# Binding the DUF1697 domain-containing protein: a case study in molecular recognition

The target is a DUF1697 domain-containing protein from Leptolyngbyaceae.

Target sequence: MPSYVAFLRAVNVGGRQVKMDKLAEHFKSLGHEDAQTFLTTGNVIFEATDQTSIALGEQMESPIEELLGFRSEVFVRNTSELQAILATAKTLLPNVPNNGALNVAFLKAPLTEAQAEILDGLSSPIDEFLVQGTELYWTCRAAQNSSKCSNGIFESKLKLRSTLRPVGMLTELTEKFFA

Starting binder sequence: EEDPADEYAAEHFENAVYNGGRNAEEAAKEYFIGLYAKVAGLPPDLSEKTYKRIVRIFKKFYKQYLEYEKRR

Predicted structure:
């Protein structure tokens, strides 16, 4: 069975608390007996029958919300998609200085032309974007607290939900579970 | 409803660990505080009450992270 990762949005913040063992149990109760968590920030590795990853995530949102007791958007990618994402990120890393950051914002759909134009308008001397497929790659050439950009800005300006992960975390996750 | 700044705290924690000071709690804490304060629109001279609240959020994530690391 193919392997997937679910990236849950806004878990373990404020009133949206869940222990990682319990989160894994929730995925197991949905039929994913091999579910494992990575870190404490809502990343779940699991196996499922072959299907469209984004559709799988959307189908999981209502059952997961019922089990959690709060809403969390679920962004799913399979092994091949994550490897392609990291391959793209590797082409961007030369542009990232030691004090900078490269992040991926996971999307539910490709950006429209209007959304892409809005995103391009957020560019700055330190912030550069690449949109490819259903991922937004954000290069920040300084510490992120000095940028006017954030996942919240992407969500509000583009009128969508997304969840952000640093490339270093995605690299470690892929090496640990899919190497 | 959730405090909008709190909504992104988990992402700030991951960035603090992976970009701010991996395996160095104080460096990760300072990175986290900077990200959180920026997103919350807070002034650069945080009140002691606000500073303590943000540190409490960070320490909760960091405690969970340490428990996760012990299971590895």
């Amino acid at each position: 069975m193919p392997s997937y990762v679910a990236f849950l949005r806004a878990v373990n913040v404020g009133g949206r608390q869940v222990k990682m063992d319990k989160l894994a149990e929730h995925f197991k109760s949905l039929g994913h007996e091999d579910a494992q968590t990575f870190l404490t920030t809502g990343n779940v590795i699991f196996e499922a029958t072959d299907q469209t990853s984004i559709a799988l995530g959307e189908q999981m949102e209502s059952p997961i919300e019922e089990l959690l007791g709060f809403r969390s958007e679920v962004f799913v990618r399979n092994t091949s998609e994550l490897q392609a994402i990291l391959a793209t990120a590797k082409t961007l890393l030369p542009n990232v200085p030691n004090n900078g950051a490269l992040n991926v914002a996971f999307l539910k759909a490709p950006l429209t032309e209007a959304q892409a134009e809005i995103l391009d308008g957020l560019s700055s001397p330190i912030d550069e974007f690449l949109v490819q497929g259903t991922e937004l790659y954000w290069t920040c050439r300084a510490a992120q607290n000095s940028s006017k950009c954030s996942n919240g800005i992407f969500e509000s300006k583009l009128k969508l939900r997304s969840t952000l992960r640093p490339v270093g975390m995605l690299t470690e996750l892929t090496e640990k579970f899919f190497a | 409803e959730e405090d909008p700044a709190d909504e992104y705290a988990a992402e700030h924690f991951e960035n603090a660990v992976y970009n701010g000071g991996r395996n160095a709690e104080e460096a990760a804490k300072e990175y986290f505080i900077g990200l959180y304060a920026k997103v919350a629109g807070l002034p650069p001279d945080l009140s002691e009450k606000t500073y303590k609240r943000i540190v409490r959020i960070f320490k909760k994530f960091y405690k969970q992270y340490l428990e996760y690391e012990k299971r590895r």

Structures and outcomes alike are computed: each effect is a structure prediction model's judgement of the interface, and none has been confirmed by experiment.

Round 1. The first mutation is Asp6 to Leu, on the binder's helix 1. The variant is far inferior to the starting design by the score, so the starting design remains the reference. Asp6 makes only slight contact with the target's Val13, and the model finds no reliable placement for the Leu6 variant. So small a contact does not explain so large a loss.

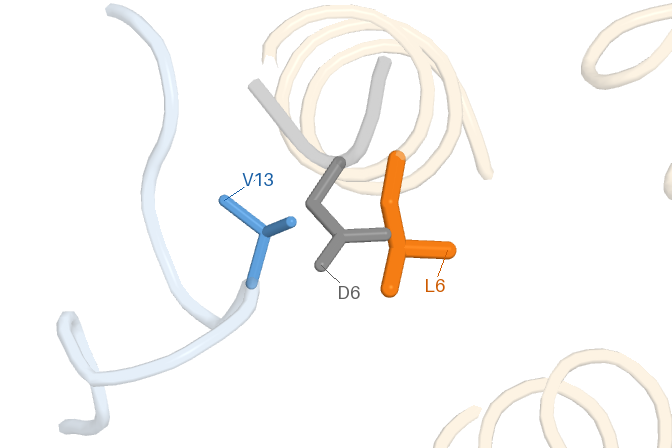
Asp6 to Leu laid onto the earlier design's pose, with the old side chain in gray, the new one in orange and the target's Val13 in blue. Dashes in these pictures mark polar contacts in a single prediction; the text counts only contacts that most of the models share.

Round 2. Glu11 to Tyr changes a residue further along helix 1. It is predicted to be strongly deleterious, and the reference stands. In the reference, Glu11 hydrogen-bonds to the target's Asn151 and Thr163 and to the backbone of Leu164, while also lying against Asn151 and Leu164. The Tyr11 variant has no dependable pose to compare. A likely reason is that tyrosine, bulkier and uncharged, cannot replace a carboxylate serving several polar partners.

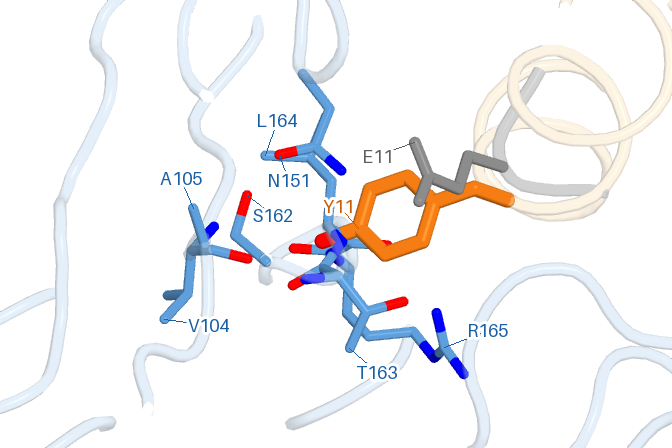
Glu11 to Tyr laid onto the earlier design's pose, with the target's Asn151, Thr163, Leu164 and neighboring residues.

Round 3. Arg22 to Glu reverses the charge of a residue in the loop after helix 1. Predicted binding is greatly reduced, and the reference is kept. Arg22 forms a salt bridge with the target's Glu172. The variant's placement is too uncertain to yield new contacts, but a glutamate here would probably repel Glu172 rather than attract it.

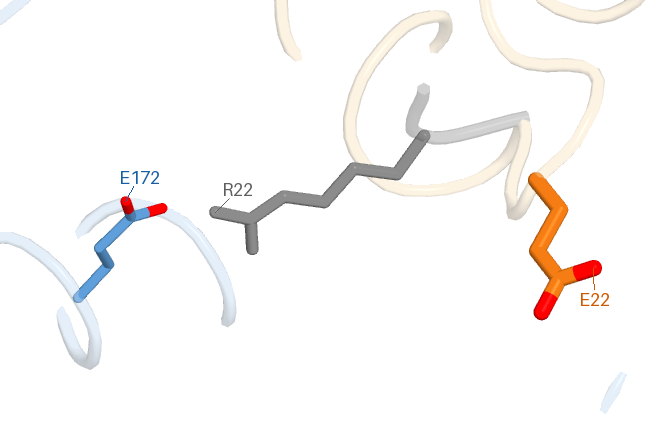
Arg22 to Glu laid onto the earlier design's pose, with the target's Glu172.

Round 4. On helix 1, Tyr8 to Ser exchanges a large aromatic side chain for a small polar one. The result is a much poorer predicted binder, and the reference does not change. Tyr8 rests on the target's Asn151, Gly152 and Glu155 and hydrogen-bonds to Glu155. The model cannot place the Ser8 variant with confidence. Serine is probably too small to cover the same surface.

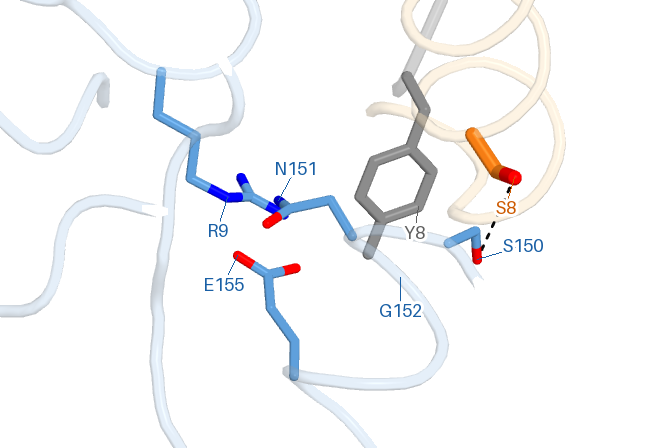
Tyr8 to Ser, with the target's Arg9, Ser150, Asn151, Gly152 and Glu155.

Round 5. Gln64 to Arg puts a longer, positively charged side chain on helix 3. This variant is predicted to diminish binding severely, so it is not carried forward. Gln64 sits against the target's Thr40, its only listed contact. No trustworthy pose emerges for Arg64, and the loss of one modest contact does not account for the size of the drop.

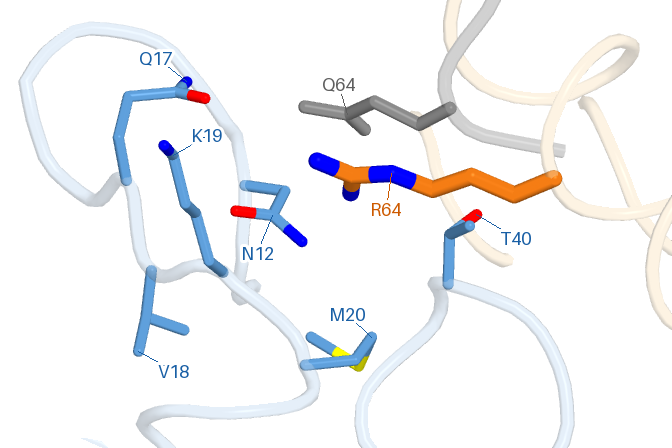
Gln64 to Arg, with the target's Asn12, Gln17, Val18, Lys19, Met20 and Thr40.

Round 6. Asn15 to Met replaces a polar residue on helix 1 with a flexible hydrophobic one. The variant is superior by the score and becomes the new reference. Asn15 hydrogen-bonds to the target's Asn103 and Gln144; Met15 instead lies against Leu164. Meanwhile the binder's Asn19, also on helix 1, now hydrogen-bonds to Asn103 and Gln144 and touches Ala101. The gain may come from adding hydrophobic contact while those polar partners remain satisfied.

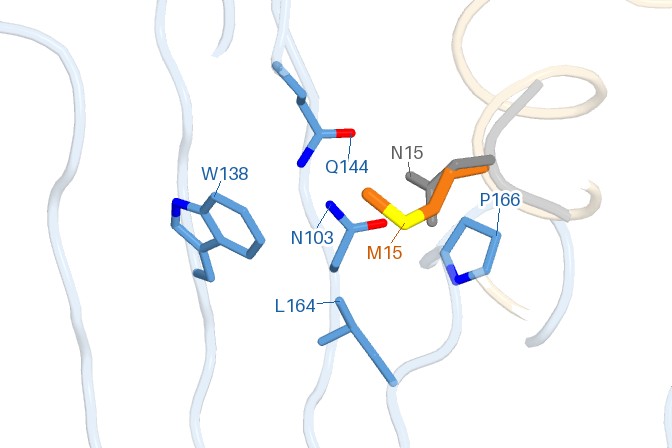
Asn15 to Met, with the target's Asn103, Trp138, Gln144, Leu164 and Pro166.

Round 7. Glu7 to Asp shortens an acidic side chain on helix 1 without removing its charge. It is predicted to be neutral, and the reference remains the Met15 design. Glu7 pairs with the target's Arg9, though it also lies near the like-charged Glu155. Asp7 keeps the salt bridge with Arg9, adds one with Arg16 and touches Ala10. Retaining the negative charge probably matters more here than the exact length of the side chain.

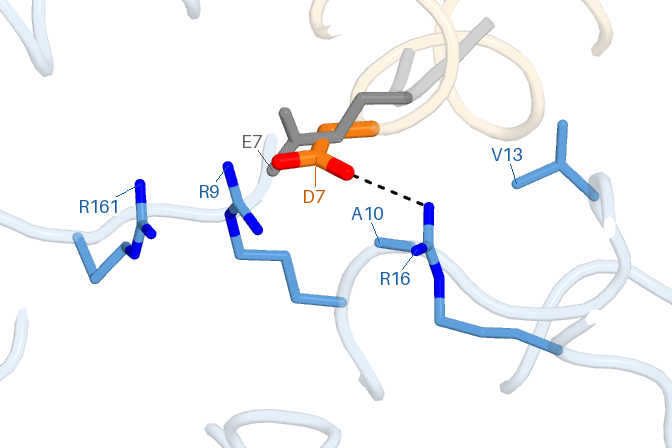
Glu7 to Asp, with the target's Arg9, Ala10, Val13, Arg16 and Arg161.

Round 8. His12 to Asn alters a helix 1 residue that has no steady contact with the target. Even so, it is predicted to boost binding, and the variant becomes the reference, now carrying both Met15 and Asn12. Asn12 makes no steady contact either. Elsewhere in the binder, Met15 now also reaches the target's Pro166, and Tyr31 on helix 2 hydrogen-bonds to the backbone of Gln144. These shifts accompany the gain, but the contacts do not show how residue 12 would cause them.

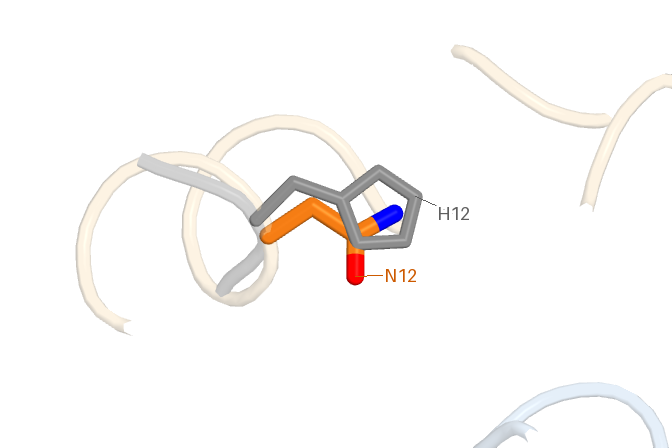
His12 to Asn, where no target residue is close enough to be drawn.

Round 9. Asn19 to Met repeats, one turn further along helix 1, the kind of exchange made at position 15. Here the variant is far inferior by the score, and the reference is retained. Asn19 hydrogen-bonds to the target's Asn103 and Gln144 and touches Ala101. Met19 rests on Ala143 and Gln144 instead. Around it, the binder's Met15 shifts from Pro166 to Gln144, while Glu14 and Tyr18 lose their contact with Leu39. The likeliest cause is that methionine cannot make the side-chain hydrogen bonds that asparagine provides.

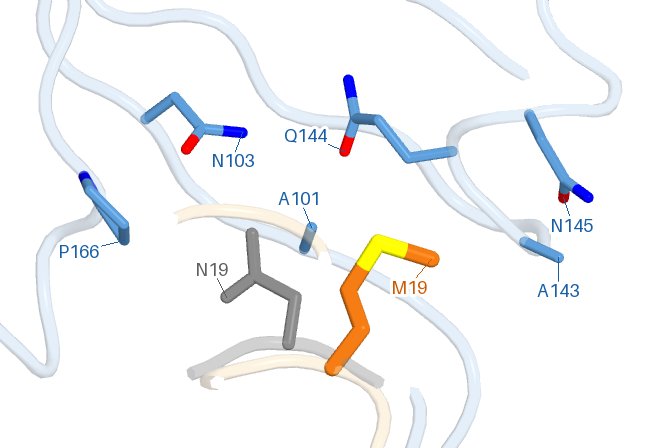
Asn19 to Met, with the target's Ala101, Asn103, Ala143, Gln144, Asn145 and Pro166.

Round 10. Lys59 to Arg swaps one positively charged residue for another on helix 3. Predicted binding is essentially unchanged, so the reference stays in place. Neither side chain has a steady contact with the target, which fits the absence of any clear effect.

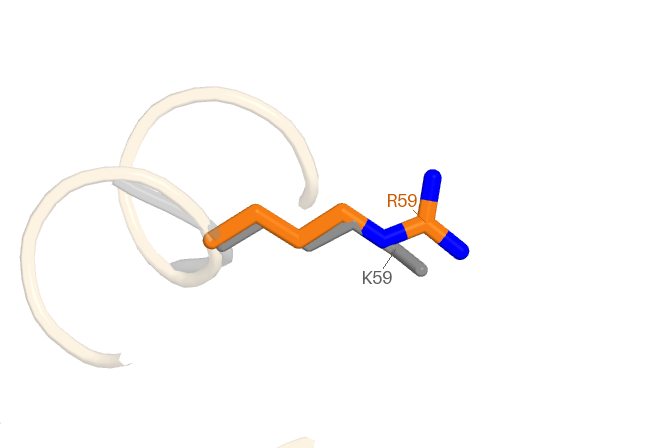
Lys59 to Arg, where no target residue is close enough to be drawn.

Round 11. Lys52 to Arg makes the same exchange earlier on helix 3. It too is predicted to be neutral and leaves the reference as it was. Lysine and arginine alike remain clear of the target here, and the positive charge is preserved.

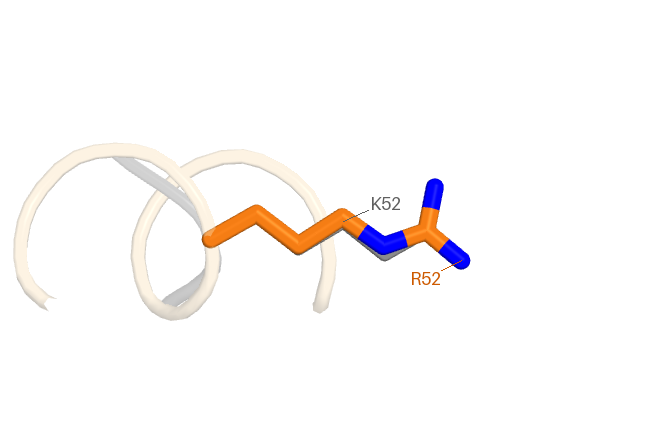
Lys52 to Arg, with no target residue close enough to be drawn.

Round 12. Thr50 to Asp introduces a negative charge on helix 3. By the score, the variant is about level with the reference, which is kept. Neither residue steadily touches the target, so the added charge probably lies too far from the interface to matter much.

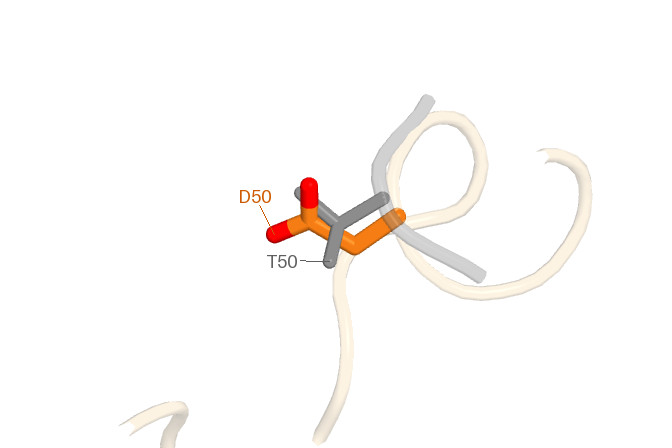
Thr50 to Asp, with no target residue near enough to be drawn.

Round 13. Asn23 to Asp adds a negative charge in the loop after helix 1, next to Arg22. The predicted effect is neutral, and the mutation is not carried forward. Residue 23 has no steady target contact before or after the change. Its neighbor Arg22 is sensitive to charge reversal, but that sensitivity does not appear to extend to this position.

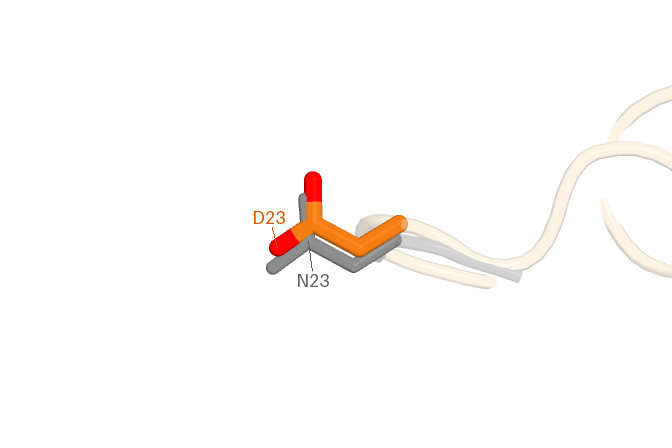
Asn23 to Asp, where no target residue is close enough to be drawn.

Round 14. Val39 to Ala trims a hydrophobic side chain on helix 2. The variant is neither a clearly better nor a clearly poorer predicted binder, and the reference holds. Val39 only grazes the target's Ser150, and Ala39 has no steady contact at all. So slight a contact probably contributes little.

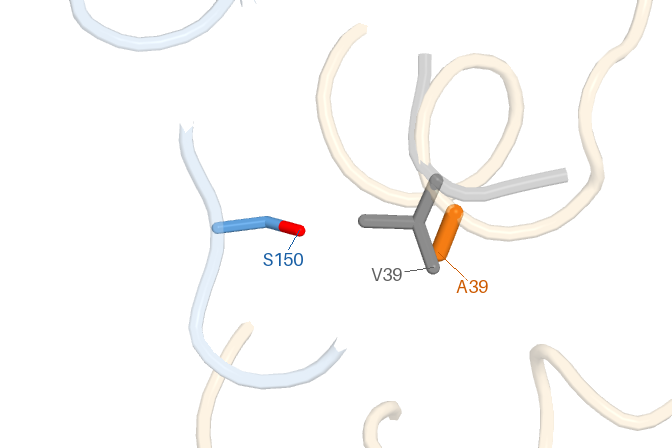
Val39 to Ala, with the target's Ser150.

Round 15. Tyr8 to Phe returns to a position already tested with serine, this time keeping the aromatic ring and removing only the hydroxyl. It is predicted to be strongly deleterious, and the reference is unchanged. Phe8 still covers the target's Asn151, Gly152 and Glu155, and touches Arg9 as well, but the hydrogen bond to Glu155 is gone. With the ring contacts largely intact, the missing hydroxyl is the likeliest cause.

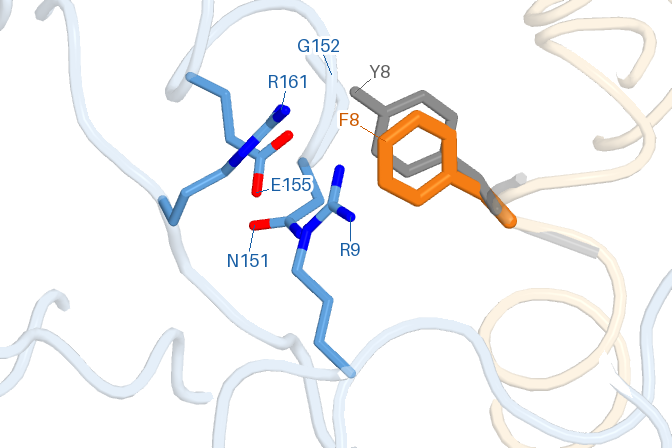
Tyr8 to Phe, with the target's Arg9, Asn151, Gly152, Glu155 and Arg161.

Round 16. Glu7 to Gln keeps roughly the size of the side chain on helix 1 but removes its charge. Predicted binding is plainly reduced, and the reference is retained. The salt bridge between Glu7 and the target's Arg9 disappears, leaving Gln7 with only faint contact with Arg9, Ala10 and Val13. The binder's Glu14 also loses its contact with Leu39. Since aspartate was tolerated here, the negative charge is probably what matters.

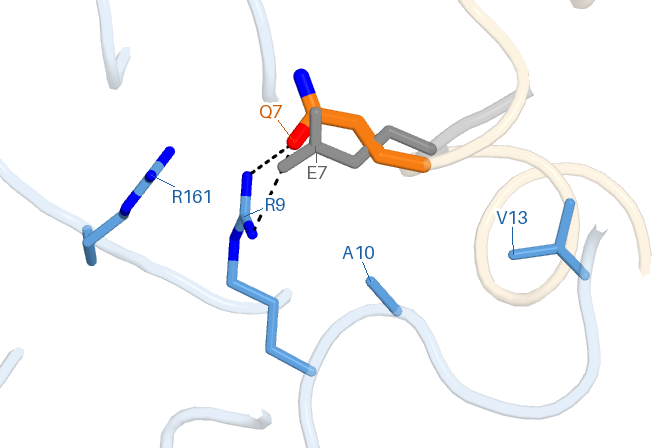
Glu7 to Gln, with the target's Arg9, Ala10, Val13 and Arg161.

The best design overall is therefore the one reached in round 8, which combines Asn15 to Met with His12 to Asn. It is predicted to be far superior to the starting binder.

Final binder sequence: EEDPADEYAAENFEMAVYNGGRNAEEAAKEYFIGLYAKVAGLPPDLSEKTYKRIVRIFKKFYKQYLEYEKRR

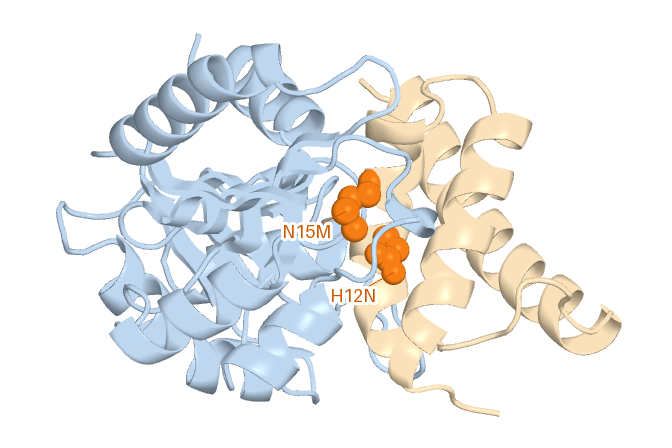
The whole final complex, with the target in pale blue, the binder in pale orange and the side chains that differ from the start shown as orange spheres.

What does this target want from a binder? The predictions favor a first helix that matches its mixed surface residue by residue. Position 7 needs a negative charge facing the target's Arg9; aspartate and glutamate both serve, while neutral glutamine does not. Position 8 calls for tyrosine, with both its ring and its hydroxyl, beside Asn151, Gly152 and Glu155. Position 11 favors glutamate, which hydrogen-bonds to Asn151, Thr163 and the backbone of Leu164. Methionine suits position 15, near Leu164 and Pro166, but not position 19, where asparagine serves Asn103 and Gln144. In the loop that follows, Arg22 should stay positive to pair with Glu172.

Other contacts look important but were never tested by mutation: Glu14 with Arg165, Tyr18 with Glu172 and its hydrophobic neighbors, Lys38 with the backbone around Gln144 to Cys149, and Tyr65 and Tyr68 with Leu39. They are best treated as promising rather than proven.

The mutations to avoid are those that remove a charge or hydrogen bond with a clear partner, or that place like charges together. Asp6 and Gln64 are also best left alone, at least as far as leucine and arginine are concerned, though their contacts do not explain why. Asparagine at position 12 is favored for equally unclear reasons. The specific changes tried at positions 23, 39, 50, 52 and 59, which have little or no contact with the target, made no clear difference to predicted binding.